The target is a GIY-YIG domain-containing protein from Candidatus Marinimicrobia.

Target sequence: MKQGVVYILECSNGSFYTGVTNNLEERLNLHQRGLASKFTAGHRPVKLVWNSDEMNIDDTILLEKQIKGWRGEKKLALINEEYEKLPELARRYSFKNLNLSS

Starting binder: EVNSLLNDEDLEEIQDVFTARFLFAMRQARRNGIKTRKQKNELFKNFRRILYQAAKKYNVDSKTFEKLESRYIKMFKRFLEQ

Predicted complex (target, then binder):
């Protein structure tokens, strides 16, 4: 297995599901049939709202773990391809944690 | 020993920033139709510059930057070579 994508589905309850696959068409079909994930099976229909470009599958696994943990507003910025907003959103939360002392 | 490890909160935030820049760099490369070695080298240099600028903006120490840069540079290289 050499290549895959990270993808985001919007579920019927408005939540987002993040996943990795080497065949997006087949994987989406499984999600729609309730055969891919317990989470998406319970919140069908699902809609593909974003996917990455193809990259090394191991790299997609790393990125999926990060993106899965993103807050909804960061996921929405990604979905809308507003990449310039993502660093700003991350920095906003960082100010609470960094405690700059100068 | 603790001082030699990355701060977990700083690492997560910086990783999110680097991931955003990586995703953007992939889109730009796809949009431009990169085919030649010269084009790939130019994108690679530009990506490193973008990561460095992000690291400087957040006052990331050089040890943390080198570790994160190495990871994302390898991912970008693998992407360009496919």
């Amino acid at each position: 297995m050499k290549q895959g994508v990270v993808y985001i589905l919007e579920c019927s309850n408005g939540s987002f599901y993040t996943g990795v696959t080497n065949n997006l068409e087949e994987r989406l079909n499984l999600h729609q049939r309730g055969l891919a994930s317990k989470f998406t099976a319970g919140h069908r229909p699902v809609k593909l709202v974003w996917n990455s470009d193809e990259m090394n599958i191991d790299d997609t696994i790393l990125l999926e773990k990060q993106i899965k943990g993103w807050r909804g507003e960061k996921k929405l910025a990604l979905i809308n391809e507003e990449y310039e907003k993502l660093p700003e959103l991350a920095r906003r939360y960082s100010f609470k944690n960094l405690n700059l002392s100068s | 020993e603790v001082n030699s490890l990355l701060n977990d909160e700083d690492l997560e935030e910086i990783q999110d920033v680097f991931t955003a820049r990586f995703l953007f760099a992939m889109r730009q490369a796809r949009r431009n139709g990169i085919k030649t070695r010269k084009q790939k080298n130019e994108l690679f240099k530009n990506f490193r510059r973008i990561l460095y600028q992000a690291a400087k903006k957040y006052n990331v120490d050089s040890k943390t930057f080198e570790k994160l840069e190495s990871r994302y540079i390898k991912m970008f290289k693998r992407f360009l070579e496919q």

All structures and binding changes here come from computational prediction and scoring, not from laboratory measurement.

## Candidate 1

F22Y/R71K leaves predicted binding about level with the starting binder, which remains the template, the best design so far. Binder Y22 lies against target M55 and L63 as the phenylalanine does, so the hydroxyl appears tolerated. In helix 3, K71 gives up the arginine's contact with target L62 and only grazes Q66.

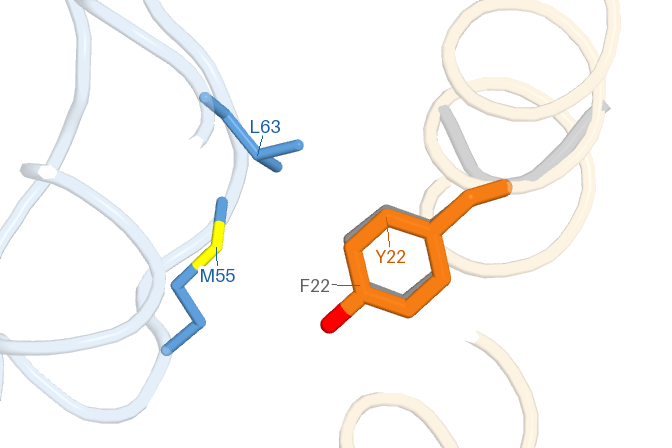
F22Y beside target M55 and L63, with the old side chain gray, the new one orange and target residues blue. Throughout, dashed lines are the polar contacts of just the one model drawn; the discussion ignores those that don't recur across predictions.

## Candidate 2

L23W/R27K is predicted to diminish binding greatly. Tryptophan keeps the leucine's target partners W50, L78 and Y83 and reaches further, including to M55, L63 and I67. Lysine still touches Y83 but loses the arginine's salt bridge to target D53 and its hydrogen bonds to Y83 and the N51 backbone. Crowding, the lost polar network or both could be responsible.

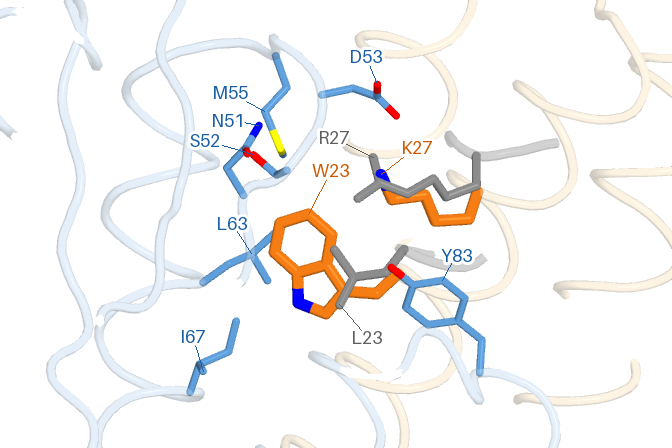
L23W/R27K among target N51, S52, D53, M55, L63, I67 and Y83.

## Candidate 3

Q15L makes no real difference to the score. This helix 1 residue hydrogen-bonds to target Q66 through its backbone, which leucine does just as well as glutamine.

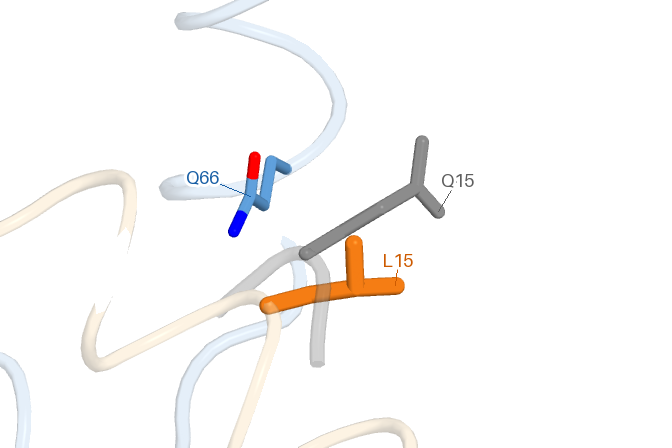
Q15L next to target Q66.

## Candidate 4

E9T/Q15N scores about the same as the template. Neither residue at binder position 9 has a lasting target contact. N15 only brushes target Q66, and binder E13 loses touch with target A90, without evident cost.

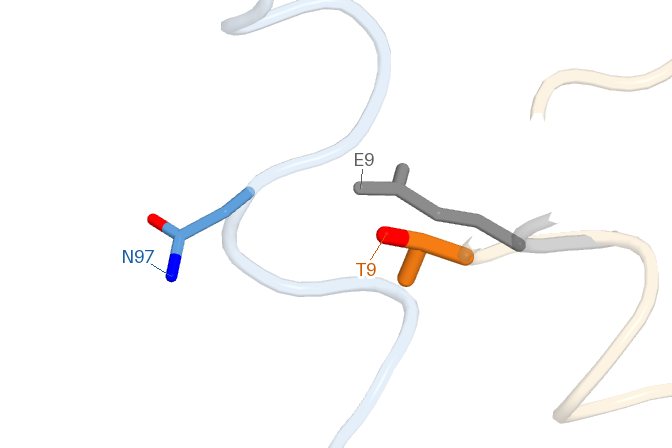
E9T with target N97.

## Candidate 5

With E9A, predicted binding is again essentially unchanged. The binder settles somewhat differently, but alanine, like glutamate, finds no consistent partner on the target.

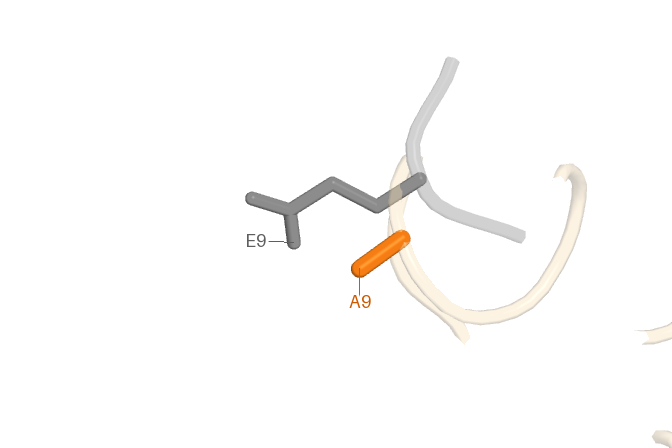
E9A with the old binder overlaid on the new pose and no target residue near enough to draw.

## Candidate 6

F79M is inferior by the score. The phenylalanine in helix 3 only skims target D53 and E54, and methionine has no persistent contact. So small a difference hardly explains the result; the ring may instead support the binder's own fold.

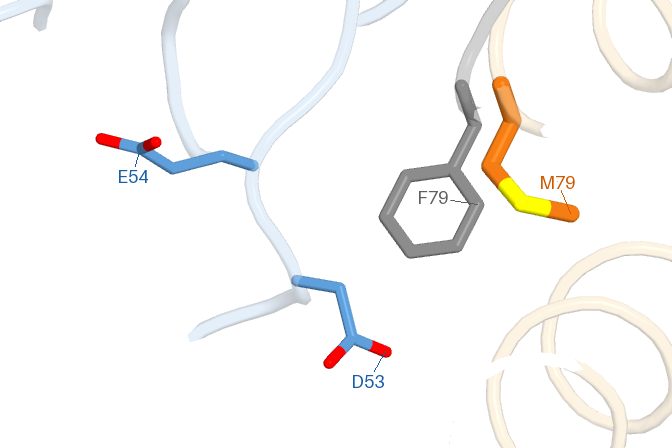
F79M near target D53 and E54.

## Candidate 7

Q15I/R78Y is predicted to diminish binding. Tyrosine keeps the contact with target N56 and adds M1, but cannot form the arginine's salt bridge to D59. I15 only grazes target Q66, and binder R27 stops leaning on target Y83. Since position 15 tolerates leucine and asparagine, the lost charge pair is the likelier cause, though it is not isolated.

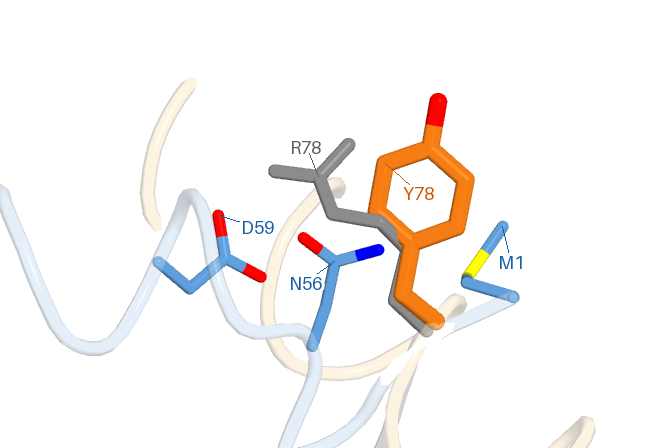
R78Y with target M1, N56 and D59.

## Candidate 8

L23G/K57D is far inferior by the score, and the binder can no longer be placed reliably. Glycine removes the side chain that meets target W50, L78 and Y83, and can also destabilize a helix. Binder K57, in helix 2, has no regular target contact to lose, although reversing its charge could contribute.

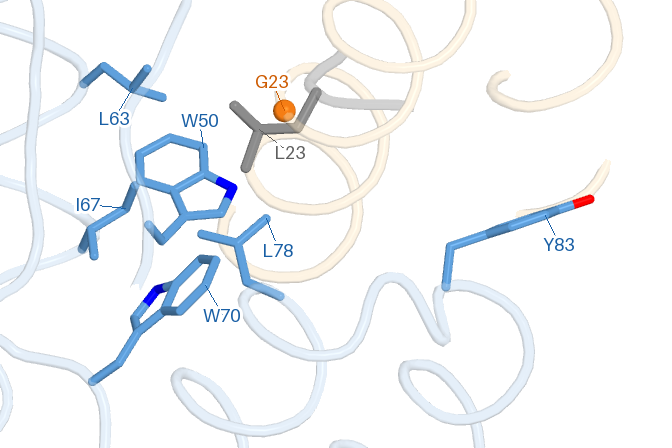
L23G amid target W50, L63, I67, W70, L78 and Y83.

## Candidate 9

D16L/L23D sharply diminishes predicted binding and yields no dependable model of the complex. Leucine cannot make binder D16's hydrogen bonds to target Q66 and W70 or its salt bridge to K74. Aspartate at 23 would put a charge into a hydrophobic patch, which is usually costly, so the pair says little about leucine at 16 alone.

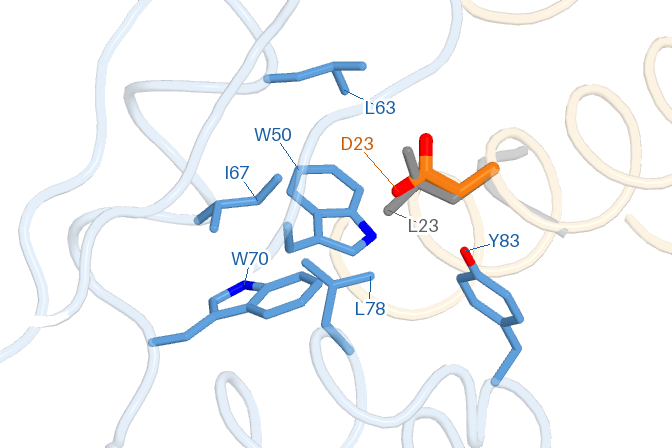
L23D overlaid on the earlier pose, with target W50, L63, I67, W70, L78 and Y83.

## Candidate 10

D16F/T19F scores as inferior to the template. F16 trades the aspartate's polar bonds for contacts with target W70, K74 and L86. F19 lies against target L63, I67 and W70 but lacks the threonine's hydrogen bond to Q66. The binder moves, separating its L23 from target L78 and breaking its R27 bond to the target N51 backbone. Two rings on successive helical turns may be too bulky.

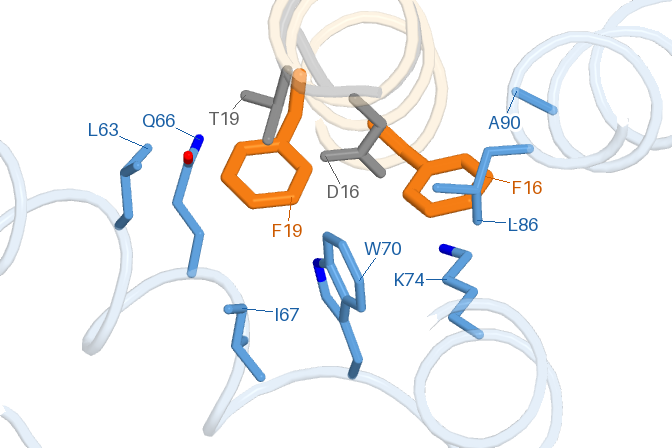
D16F/T19F against target L63, Q66, I67, W70, K74, L86 and A90.

## Candidate 11

A20E/R21I has little net effect on predicted binding. Where alanine touches only target L86, glutamate also reaches W70, P87 and L89 and pairs with K74. Position 21 stays peripheral. The binder repositions, gaining contacts with target E88, L89 and F95 while its E13, V17 and L23 part from target A90, P87 and Y83, respectively. Gains and losses may cancel.

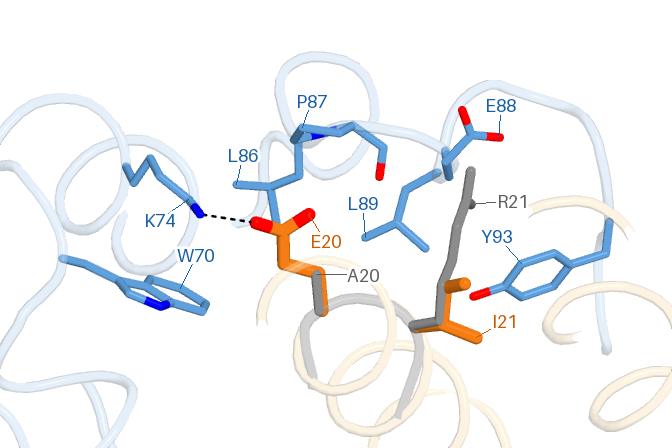
A20E/R21I with the old binder overlaid on the new pose, near target W70, K74, L86 through L89, and Y93.

## Candidate 12

L23D/Q82D is predicted to diminish binding severely, leaving the binder's placement uncertain. The change at 82 replaces a terminal glutamine that hydrogen-bonds to target Q3 and the E54 backbone. Position 23 is the stronger suspect, however: every candidate that puts glycine or aspartate there loses a well-defined complex, whatever the accompanying change.

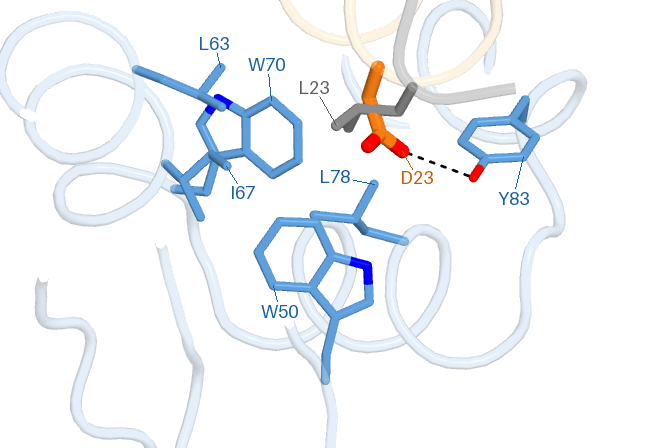
L23D surrounded by target W50, L63, I67, W70, L78 and Y83.

## Candidate 13

E9R/E13L is predicted to boost binding and becomes the template. R9 reaches target S94 and L98, where glutamate has no firm contact. L13 keeps the glutamate's target partners, A90 and R91, and may suit the alanine's methyl group and the arginine's aliphatic stem better. This candidate alone cannot divide the credit.

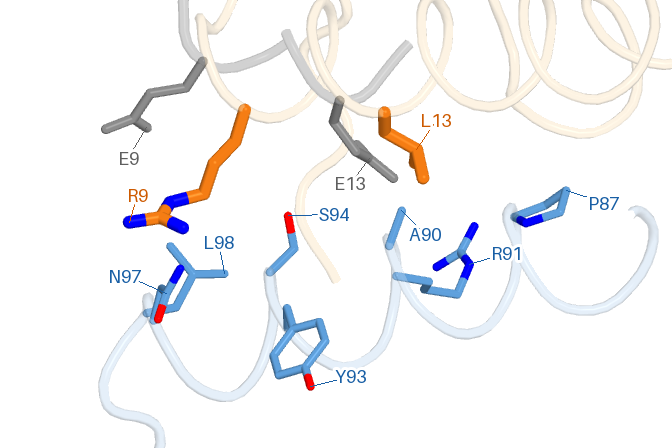
E9R/E13L along target P87, A90, R91, Y93, S94, N97 and L98.

## Candidate 14

R9N leaves the score about where it is, so the template keeps R9. Asparagine loses the contacts with target S94 and L98 at no apparent cost. Together with the neutral results for threonine and alanine here, this points to binder L13 as the main source of the preceding gain.

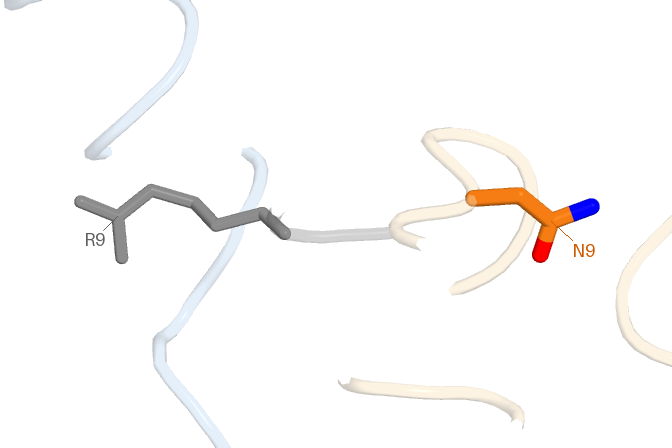
R9N with the old binder overlaid on the new pose and no target residue within drawing range.

## Candidate 15

E1H/F24M is on a par with the template by the score. The binder's first residue makes no sustained target contact in either form. M24 rests against target Y83 as phenylalanine does, suggesting that this contact needs no aromatic ring.

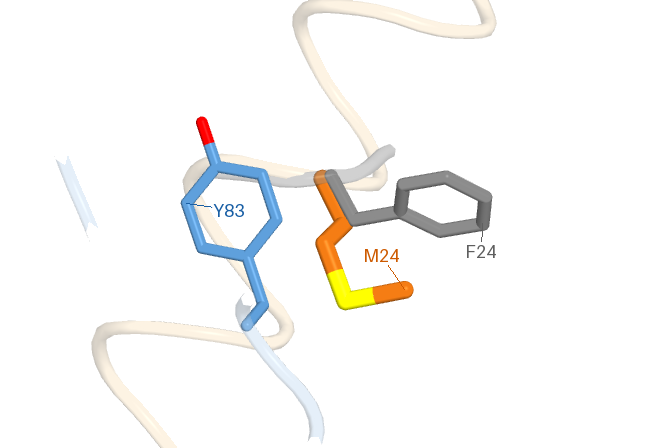
F24M beside target Y83.

## Candidate 16

M75R diminishes predicted binding. Methionine in helix 3 touches target D59 and L63; arginine keeps D59, without a salt bridge, and exchanges L63 for a hydrogen bond to Q66. Meanwhile binder Q15 and D16 lose their bonds to Q66, and D16 no longer presses against target W70. The arginine may be competing with helix 1 for Q66.

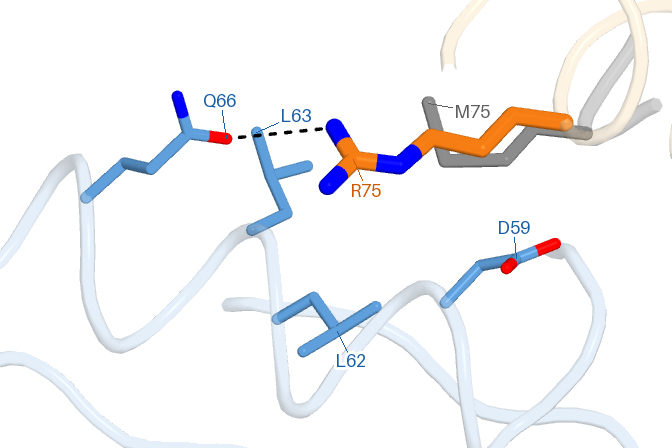
M75R among target D59, L62, L63 and Q66.

## Candidate 17

D16V is superior by the score and is carried forward as the template. Valine gives up hydrogen bonds to target Q66 and W70 and the salt bridge to K74, and instead nestles among W70, K74, L86 and A90. The binder's Q15 backbone bond to Q66 also goes. A compact nonpolar group probably suits this largely hydrophobic spot better than a charge that must shed water. The poorer candidates with leucine or phenylalanine here each carry a second change, so the size limit is unsettled.

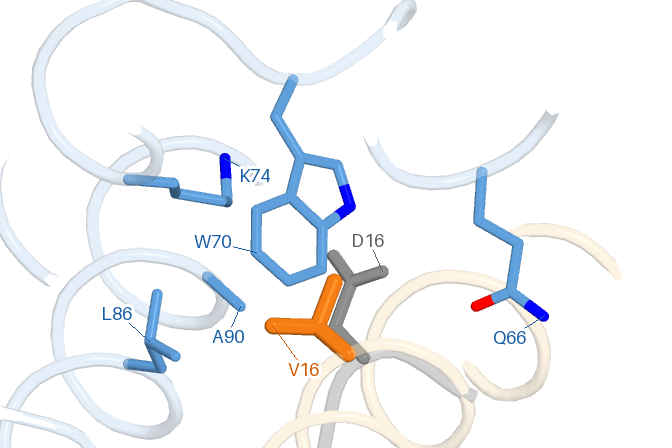
D16V with target Q66, W70, K74, L86 and A90.

## Candidate 18

F24M on its own neither boosts nor diminishes predicted binding appreciably. Methionine again preserves the contact with target Y83, and the template keeps its phenylalanine.

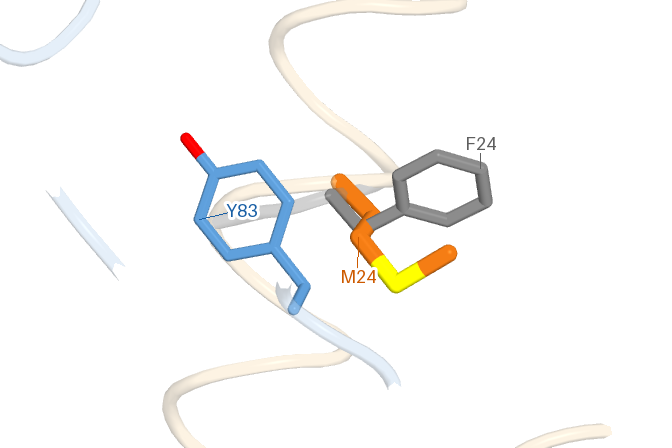
F24M against target Y83.

## Candidate 19

Q15N/F24M also scores about even and is not adopted. Asparagine, like glutamine in this template, only skims target Q66, while M24 stays against Y83. An added contact between binder Q82 and target Q3 brings no clear benefit.

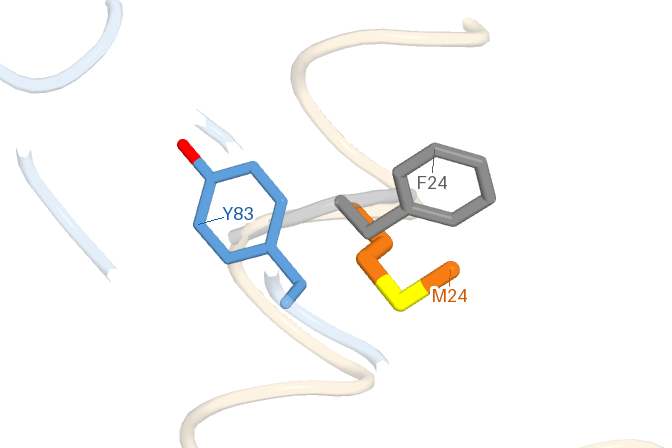
F24M alongside target Y83.

## What the target wants

The best design overall is candidate 17, which carries E9R/E13L/D16V. It is far superior to the starting binder by the score, and its interface is predicted with confidence.

Final binder: EVNSLLNDRDLELIQVVFTARFLFAMRQARRNGIKTRKQKNELFKNFRRILYQAAKKYNVDSKTFEKLESRYIKMFKRFLEQ

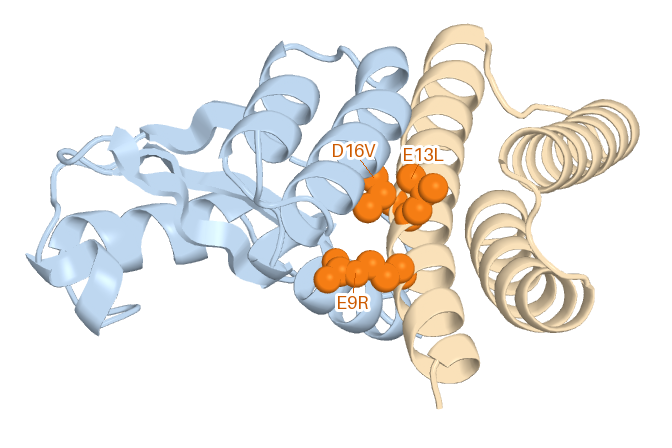
The final complex, with the target pale blue, the binder pale orange and the side chains that differ from the start as orange spheres.

The predictions favor a helix 1 with a face of small to medium nonpolar side chains. Valine at binder position 16, against target W70, K74, L86 and A90, is the one isolated improvement, and leucine at 13, against A90 and R91, is the probable other. Leucine at 23, against target W50 and Y83, appears central: candidates with glycine, aspartate or tryptophan there all fare far worse, though always alongside another change. Binder position 22 accepts phenylalanine or tyrosine against target M55 and L63, and 24 accepts phenylalanine or methionine against Y83.

The favored design also retains specific polar links, although none is tested alone. Binder R27 pairs with target D53 and E81 and hydrogen-bonds to N51 and Y83, binder R78 pairs with target D59, and binder T19 hydrogen-bonds to target Q66. In helix 3, the predictions prefer methionine to arginine at 75 and phenylalanine to methionine at 79.

Binder positions 1, 9 and 15 look permissive. The predictions argue against a charge or a gap at 23, paired aromatic rings at 16 and 19, and giving up the arginines at 27 and 78. Extra contacts alone are a poor guide to predicted binding on this target.